The target is a polymerase nucleotidyl transferase domain-containing protein from Spirochaetota.

Target sequence: MESANEIMNTILENKDRIKQYGVRKIGIFGSYARGEQNADSDVDLVAEFEDGAKNFDSYMELCFFLEEILHKKVDVLTPEGIDPLMKPGIEKETMYERL

Starting antibody Fv, with heavy and light chains each numbered sequentially: VH: EVQLQQSGPELVQPGASVKISCKTSGYDFDNSVMHWVKQSHGKSLEWIGGIAVSKDMSSYKQSFKDKATLTVDKSSSTAYMELNSLTSEDSAVYYCATILFAYWGQGTLVTVSA VL: DILLTQSPAILSVSPGERVSFSCRASQSVSKYLHWFQQRINGSPRLLIEYASKLKSGIPSRFSGSGSGTDFTLTINSVESEDIADYYCQQTFKRPTTFGSGTKLEIK

In silico complex, binder last:
Amino acid sequence: MESANEIMNTILENKDRIKQYGVRKIGIFGSYARGEQNADSDVDLVAEFEDGAKNFDSYMELCFFLEEILHKKVDVLTPEGIDPLMKPGIEKETMYERL
Amino acid sequence: EVQLQQSGPELVQPGASVKISCKTSGYDFDNSVMHWVKQSHGKSLEWIGGIAVSKDMSSYKQSFKDKATLTVDKSSSTAYMELNSLTSEDSAVYYCATILFAYWGQGTLVTVSA
Amino acid sequence: DILLTQSPAILSVSPGERVSFSCRASQSVSKYLHWFQQRINGSPRLLIEYASKLKSGIPSRFSGSGSGTDFTLTINSVESEDIADYYCQQTFKRPTTFGSGTKLEIK
Repeated sequence: MESANEIMNTILENKDRIKQYGVRKIGIFGSYARGEQNADSDVDLVAEFEDGAKNFDSYMELCFFLEEILHKKVDVLTPEGIDPLMKPGIEKETMYERL
Repeated sequence: EVQLQQSGPELVQPGASVKISCKTSGYDFDNSVMHWVKQSHGKSLEWIGGIAVSKDMSSYKQSFKDKATLTVDKSSSTAYMELNSLTSEDSAVYYCATILFAYWGQGTLVTVSA
Repeated sequence: DILLTQSPAILSVSPGERVSFSCRASQSVSKYLHWFQQRINGSPRLLIEYASKLKSGIPSRFSGSGSGTDFTLTINSVESEDIADYYCQQTFKRPTTFGSGTKLEIK
């Protein structure tokens, strides 16, 4: 069972490609961050884009690339759209890296 | 000038399949995402899925994962959507759209006869 | 999936009137909300992207505002060519979704 640290290491090994989608910061939250994941768990990610870089097509291509390198389904959020009621909980558990 | 030209209307029987084409010109097809959208009569627009042409990789709305298959032919700058196991609920106008939904094909009417 | 609720379902106005279309999202979509026009027998036409950015070639009488969950499309002075259905779309997350639509009629 991959850990959150192993997932993040894979992401960092591919950071040049991830930066090409306009991502400047990425974090892991959810079951992987809490150590509660199983073999079928989606990887919950938060991605912070450079100003003006996010659009639906770049978002889709980022998701495709992350699923390719992680061999897992991913669920990608951005910080600005997180439900305010959920945001404190997500930020407390998230393991972040700057790219 | 960006143009998306879709194949003509289809009248098909239940249980059949149909393959709709979307021929493109006037932009960089190879480095684009092509989207497909369903519009049933008198209803709103529903995203079916999208295909990143260079990667030949698709994402689908869950309800369409077993219904639609998206493919591309880079040599002819053409995108395709195949709909399988057709029922009357699949009767709709189907659109291709690209460049963040800024350009749309003219639509393809699919009618599934009773 | 993010639900977009448009109201009212039908707007009936006279030429030259100011009209506003409402779109509400079931959760925040930040600024990732776009507006389309669809005339009878036509394809959707992108008017406004990212809540307020007017697309090139769209008349300046169209404008958009809002962020988060509440968005508005405004036509400052309606013209007969504006008779159409209007849809909002969110592209914040997959699947991208469209609103139920508002029909604009001219009295």

Every structure and binding outcome here comes from computation, not from experiment.

What happens on changing heavy glycine 50 to leucine, at a CDR-H2 position that only grazes target Met60 and Phe64?

Result: The mutant is a poorer predicted binder, so the starting antibody remains the working design. The leucine rests against target Phe64, but the antibody docks differently, which suggests that the original fit has little room for a side chain here.

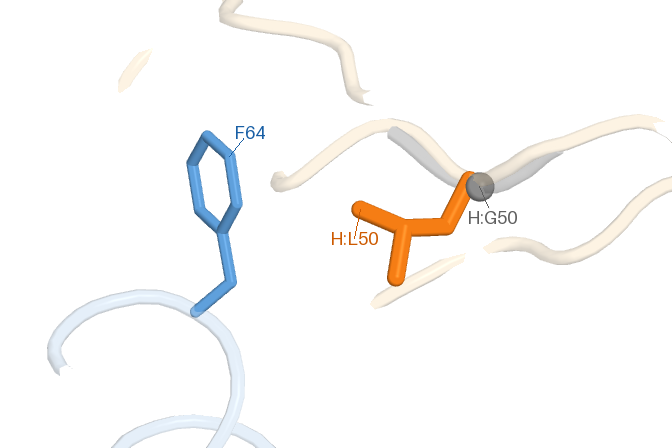
Heavy glycine 50 to leucine beside target Phe64, with the old binder overlaid on the new pose (old residue gray, new orange, target blue). In every panel, a dashed line is a polar contact in that particular model; the description keeps to bonds found in a majority of the models.

What comes of changing heavy isoleucine 99 to arginine and light threonine 91 to lysine? The isoleucine, in CDR-H3, has no consistent target contact, while the threonine, in CDR-L3, lies against target Phe56.

Result: Computed binding goes down sharply, and both substitutions are dropped. No reliable complex emerges. A long, charged side chain may be unwelcome beside that aromatic ring, but either substitution could be responsible.

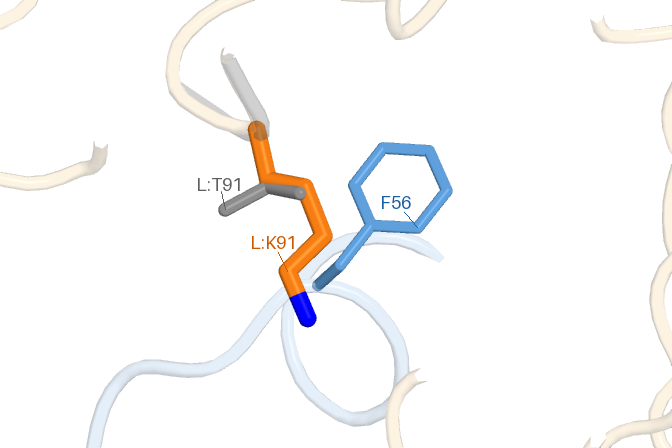
Light threonine 91 to lysine near target Phe56, overlaid on the earlier pose.

How does the antibody fare with heavy serine 59 to threonine and light arginine 94 to histidine? The CDR-H2 serine touches target Phe64. The CDR-L3 arginine lies along target Phe56, Tyr59, Met60 and Cys63 and forms a salt bridge with Glu67.

Result: The pair is computed to be unfavorable and is set aside. The threonine adds contact with target Met60, but the histidine keeps only Tyr59 and Cys63. Shorter and mostly uncharged, it probably cannot replace arginine's reach and salt bridge.

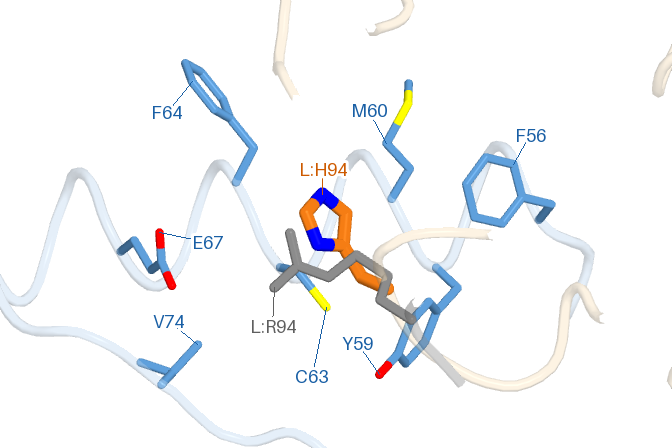
Light arginine 94 to histidine among target Phe56, Tyr59, Met60, Cys63 and Glu67.

What about light phenylalanine 92 to aspartate? This CDR-L3 residue touches target Gly81 and hydrogen-bonds through its backbone to Lys54.

Result: Computed binding goes up, and this mutant becomes the working design. The aspartate keeps the backbone bond and adds a salt bridge to target Lys54, while neighboring light Lys93 gains a hydrogen bond to the backbone of target Gly81. These target loops seem better served by a complementary charge than by an aromatic ring.

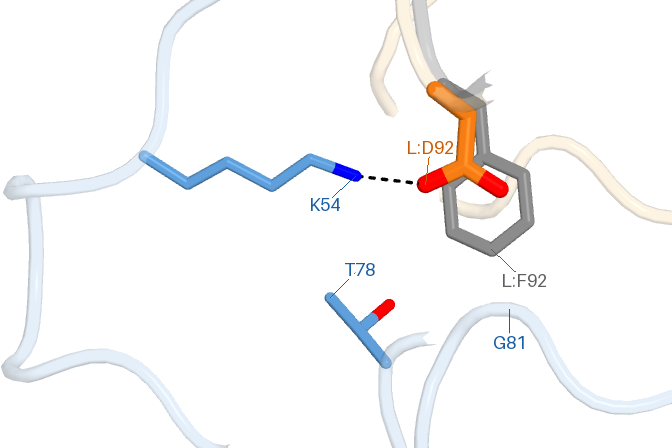
Light phenylalanine 92 to aspartate with target Lys54, Thr78 and Gly81.

What is the effect of heavy lysine 55 to arginine, where the CDR-H2 lysine currently forms a salt bridge with target Glu61?

Result: Computed binding is about unchanged, so the lysine stays. Arginine bridges to target Glu61 and Glu68, hydrogen-bonds to Tyr21 and meets Phe64 and Phe65. Those gains may be offset by its closeness to positively charged target Arg17 and by losses elsewhere, including the hydrogen bond from light Tyr32 to target Glu80.

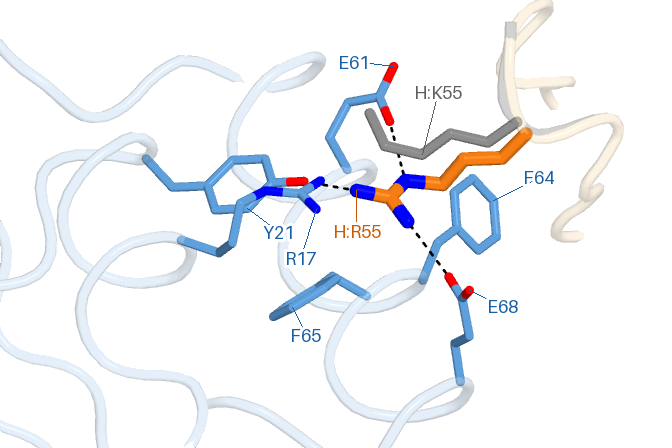
Heavy lysine 55 to arginine among target Arg17, Tyr21, Glu61, Phe64, Phe65 and Glu68.

What if heavy lysine 55 to arginine comes with heavy leucine 100 to lysine? The original lysine pairs with target Glu61, and the CDR-H3 leucine sits against target Asn55 and Asp57.

Result: This is a better predicted binder, and both substitutions are carried forward. Heavy Arg55 repeats the contacts just described, while heavy Lys100 keeps the leucine's neighbors and adds a backbone hydrogen bond to target Asp57. Since the arginine alone changes little, the new lysine probably tips the balance, alone or in concert with it. Its positive charge may suit the nearby aspartate.

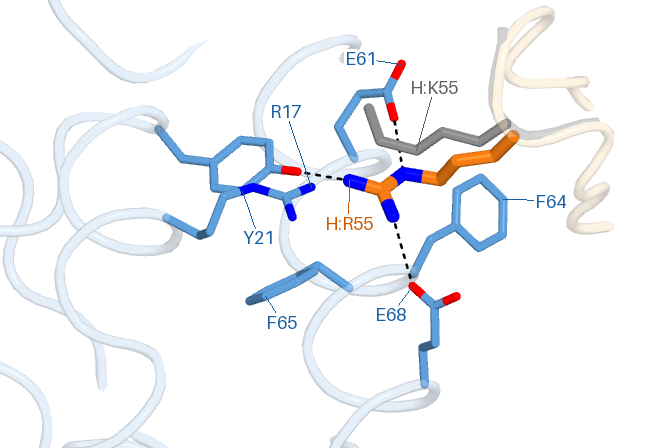
Heavy lysine 55 to arginine in the double mutant, with target Arg17, Tyr21, Glu61 and Glu68.

How do heavy serine 59 to leucine and light serine 30 to threonine play out? The first serine contacts target Phe64, and the second, in CDR-L1, contacts target Glu80.

Result: Computed binding goes down, and neither is kept. The threonine preserves its contact and the leucine adds target Met60, but heavy framework Trp47 loses that methionine and light Arg94 loses target Cys63. A larger residue at heavy 59 may displace useful neighbors, though it is not tested alone.

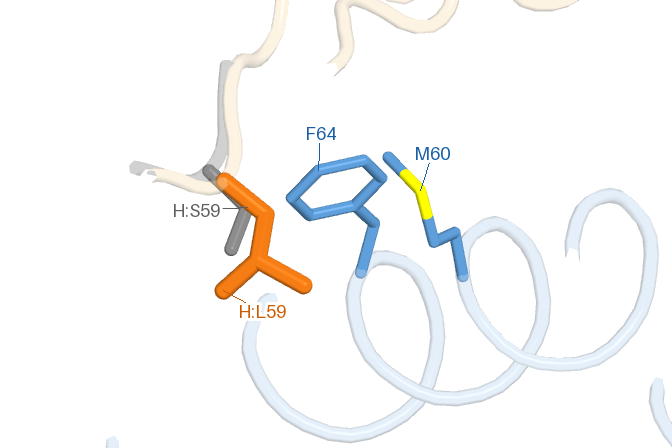
Heavy serine 59 to leucine beside target Met60 and Phe64.

What follows from heavy glycine 50 to lysine together with heavy arginine 55 to tyrosine? The glycine skims target Met60 and Phe64, and the arginine's contacts include salt bridges to target Glu61 and Glu68.

Result: A far poorer predicted binder emerges and is discarded. With no dependable structure, its contacts cannot be read, although crowding at heavy 50 would agree with the earlier leucine mutant there.

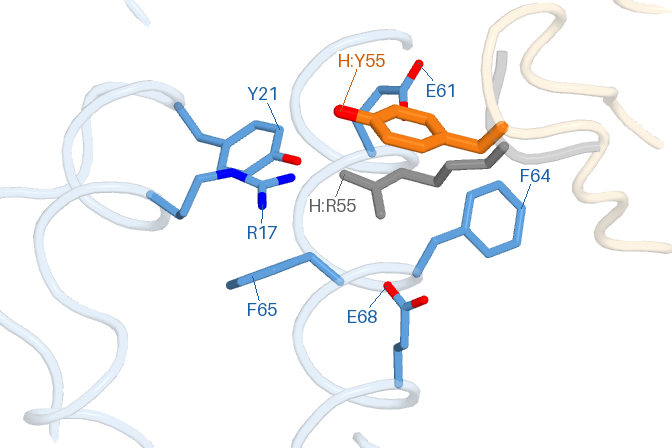
Heavy arginine 55 to tyrosine, overlaid on the earlier pose near target Arg17, Tyr21, Glu61 and Glu68.

What do heavy histidine 35 to tryptophan and heavy isoleucine 99 to tyrosine do? The CDR-H1 histidine touches target Phe56 and hydrogen-bonds to Asp57, which the isoleucine scarcely reaches.

Result: The pair is computed to be roughly neutral, and the working design stands. Tryptophan keeps both contacts and picks up target Met60, while tyrosine stays peripheral. Heavy Val33 and Trp47 lose that same methionine, so contacts may simply be traded, despite gains at target Glu68 and Glu80.

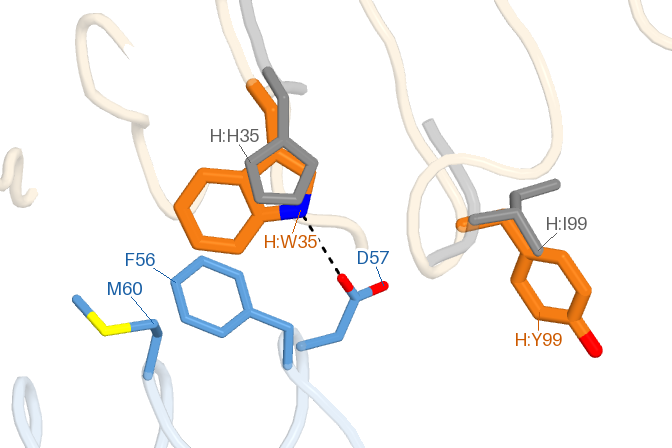
Heavy histidine 35 to tryptophan and heavy isoleucine 99 to tyrosine, with target Phe56, Asp57 and Met60.

How does heavy arginine 55 to tyrosine fare alongside light tyrosine 50 to phenylalanine? The arginine pairs with target Glu61 and Glu68, whereas the CDR-L2 tyrosine only brushes target Lys54 and Asn55.

Result: The combination is computed to be unfavorable and is not adopted. Heavy Tyr55 hydrogen-bonds to target Arg17 and Tyr21 but gives up both salt bridges, and light Phe50 remains marginal. The lost charge pairing is the likelier cause.

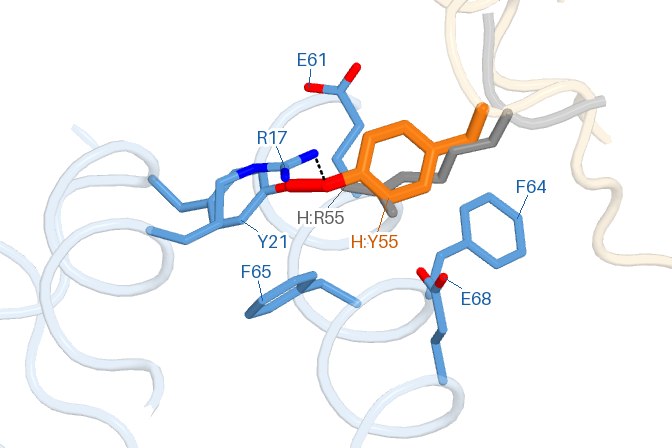
Heavy arginine 55 to tyrosine among target Arg17, Tyr21, Glu61, Phe65 and Glu68.

What happens with heavy glycine 50 to arginine and light aspartate 92 to glutamate? The glycine lies just within reach of target Met60 and Phe64, and the aspartate holds target Lys54 by a salt bridge and a backbone bond.

Result: Computed binding goes down steeply, leaving the working design as it is. The complex cannot be placed with confidence. Glutamate preserves the charge, so suspicion falls mainly on the bulky arginine.

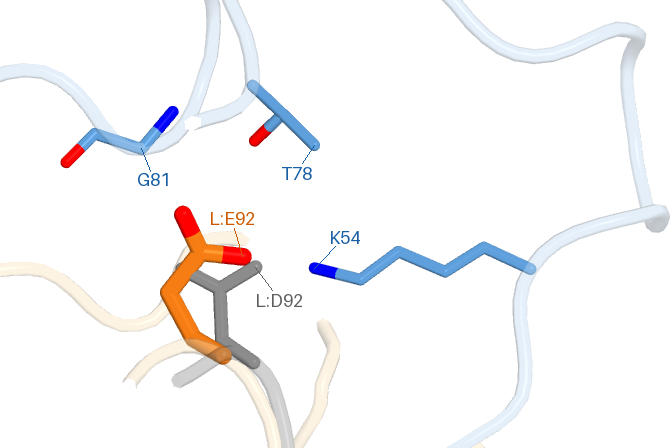
Light aspartate 92 to glutamate, overlaid on the earlier pose with target Lys54, Thr78 and Gly81.

What about heavy phenylalanine 101 to tryptophan with light aspartate 92 to threonine? The CDR-H3 phenylalanine meets target Phe56, and the aspartate pairs with target Lys54.

Result: Predicted binding holds about level, and neither substitution is taken up. Tryptophan still meets target Phe56. Threonine loses the salt bridge but keeps the backbone bond, and both it and light Tyr32 now lean on target Glu80, which may compensate.

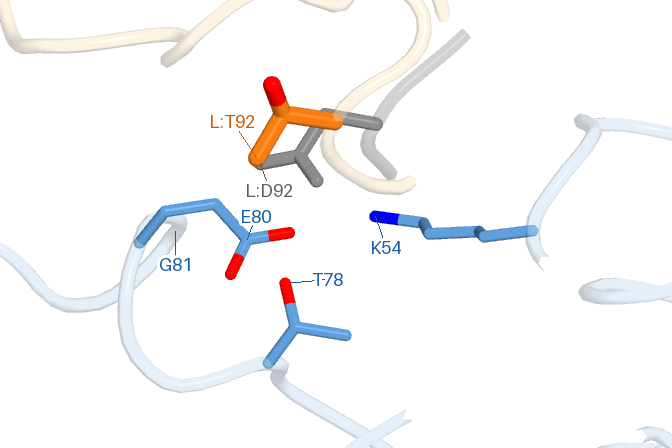
Light aspartate 92 to threonine with target Lys54, Thr78, Glu80 and Gly81.

Where do heavy glycine 50 to lysine and heavy serine 58 to valine lead? Both CDR-H2 residues make only glancing contact with target Phe64, and the glycine also with Met60.

Result: This mutant is a much poorer predicted binder and is dropped. It gives no trustworthy pose. Every mutant that replaces heavy Gly50 loses ground, whatever accompanies it, which points to a shortage of space there.

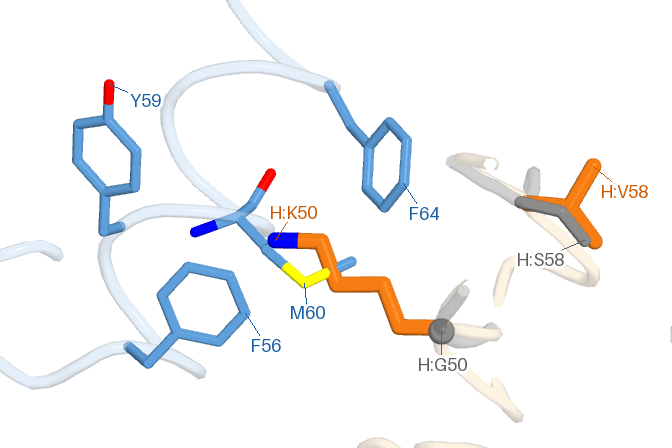
Heavy glycine 50 to lysine and heavy serine 58 to valine, overlaid on the earlier pose with target Phe56, Tyr59, Met60 and Phe64.

What is the effect of heavy alanine 52 to methionine and light arginine 94 to alanine? The CDR-H2 alanine touches target Phe64, while the arginine spans target Phe56, Tyr59 and Cys63 and bridges to Glu67.

Result: Computed binding goes down, so both are left behind. Light Ala94 loses the salt bridge and nearly all the packing. The methionine adds target Glu61, but heavy Arg55 loses its hold on target Tyr21, Glu61 and Phe64. Either disruption could explain the decline.

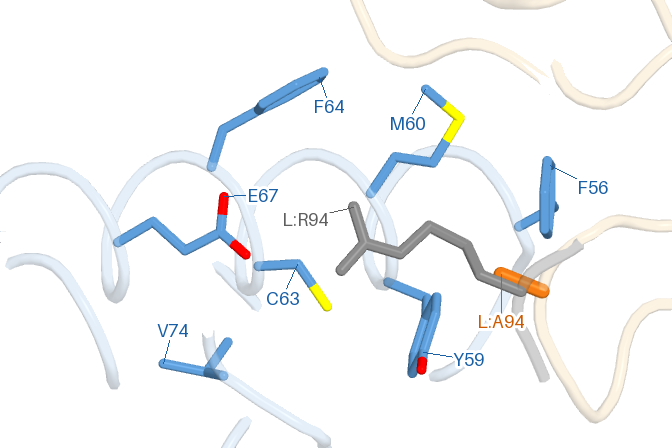
Light arginine 94 to alanine with target Phe56, Tyr59, Cys63 and Glu67.

How does the antibody respond to heavy serine 32 to arginine and heavy alanine 52 to proline? The CDR-H1 serine hardly reaches target Glu61, and the alanine rests on target Phe64.

Result: These substitutions are computed to be unfavorable and are not retained. The arginine finds no stable partner, and the proline exchanges target Phe64 for Met60 and Glu61. Heavy Arg55 loses packing against target Phe65, as does heavy Lys100 against target Asp57, perhaps because the rigid proline shifts the fit.

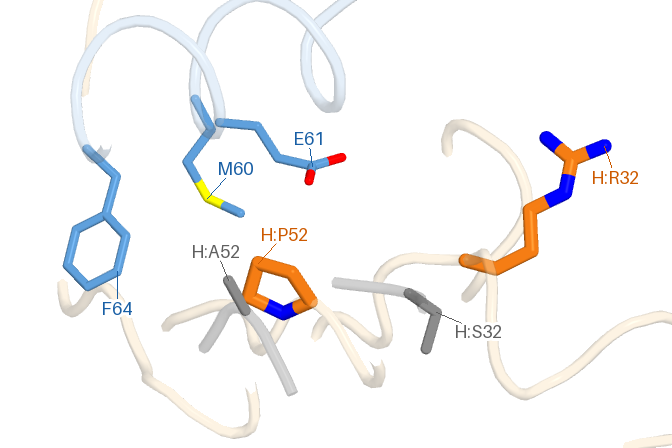
Heavy alanine 52 to proline and heavy serine 32 to arginine, with target Met60, Glu61 and Phe64.

What comes of heavy alanine 52 to serine and light serine 28 to threonine? The alanine contacts target Phe64, and the CDR-L1 serine just grazes target Glu80.

Result: The mutant is a better predicted binder and becomes the working design. Heavy Ser52 stays against target Phe64 and adds a hydrogen bond to Glu61, while light Thr28 settles on target Gly81. Both modest changes seem to add contact without disturbing their neighbors, and the credit cannot be divided.

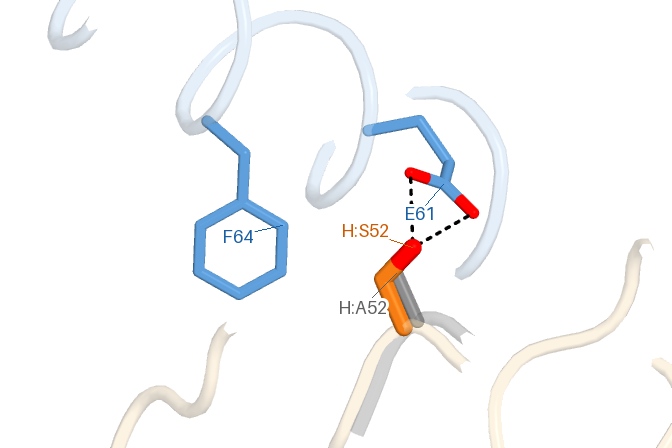
Heavy alanine 52 to serine beside target Glu61 and Phe64.

The best design overall is a far better predicted binder than the start, with a confidently modelled interface. It carries heavy alanine 52 to serine, lysine 55 to arginine and leucine 100 to lysine, plus light serine 28 to threonine and phenylalanine 92 to aspartate.

Final sequence: VH: EVQLQQSGPELVQPGASVKISCKTSGYDFDNSVMHWVKQSHGKSLEWIGGISVSRDMSSYKQSFKDKATLTVDKSSSTAYMELNSLTSEDSAVYYCATIKFAYWGQGTLVTVSA VL: DILLTQSPAILSVSPGERVSFSCRASQTVSKYLHWFQQRINGSPRLLIEYASKLKSGIPSRFSGSGSGTDFTLTINSVESEDIADYYCQQTDKRPTTFGSGTKLEIK

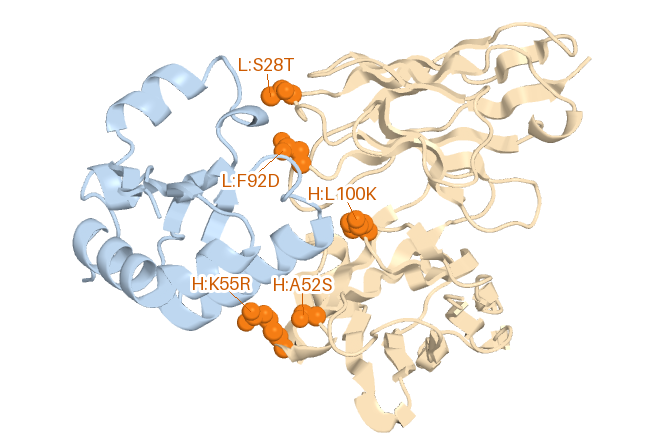
The whole final complex, with the target pale blue, the binder pale orange and side chains that differ from the start as orange spheres.

The predictions favor a binder that covers target Phe56, Met60 and Phe64 and complements the charges around them. Heavy His35, Trp47 and Phe101 and light Thr91 and Thr96 gather around target Phe56, joined by the long side chain of light Arg94, which extends to target Tyr59 and Cys63. Nearby, the preferred residues are arginine at heavy 55 for target Glu61 and Glu68, lysine at heavy 100 beside target Asp57, and a small hydrogen-bond donor at heavy 52 for target Glu61. Light 92 suits a small polar residue, such as aspartate, facing target Lys54.

The same predictions argue most consistently against bulk at heavy 50. On the weaker evidence of paired substitutions, they also discourage shortening light Arg94, enlarging heavy Ser59, or placing tyrosine at heavy 55, methionine or proline at heavy 52, or lysine at light 91.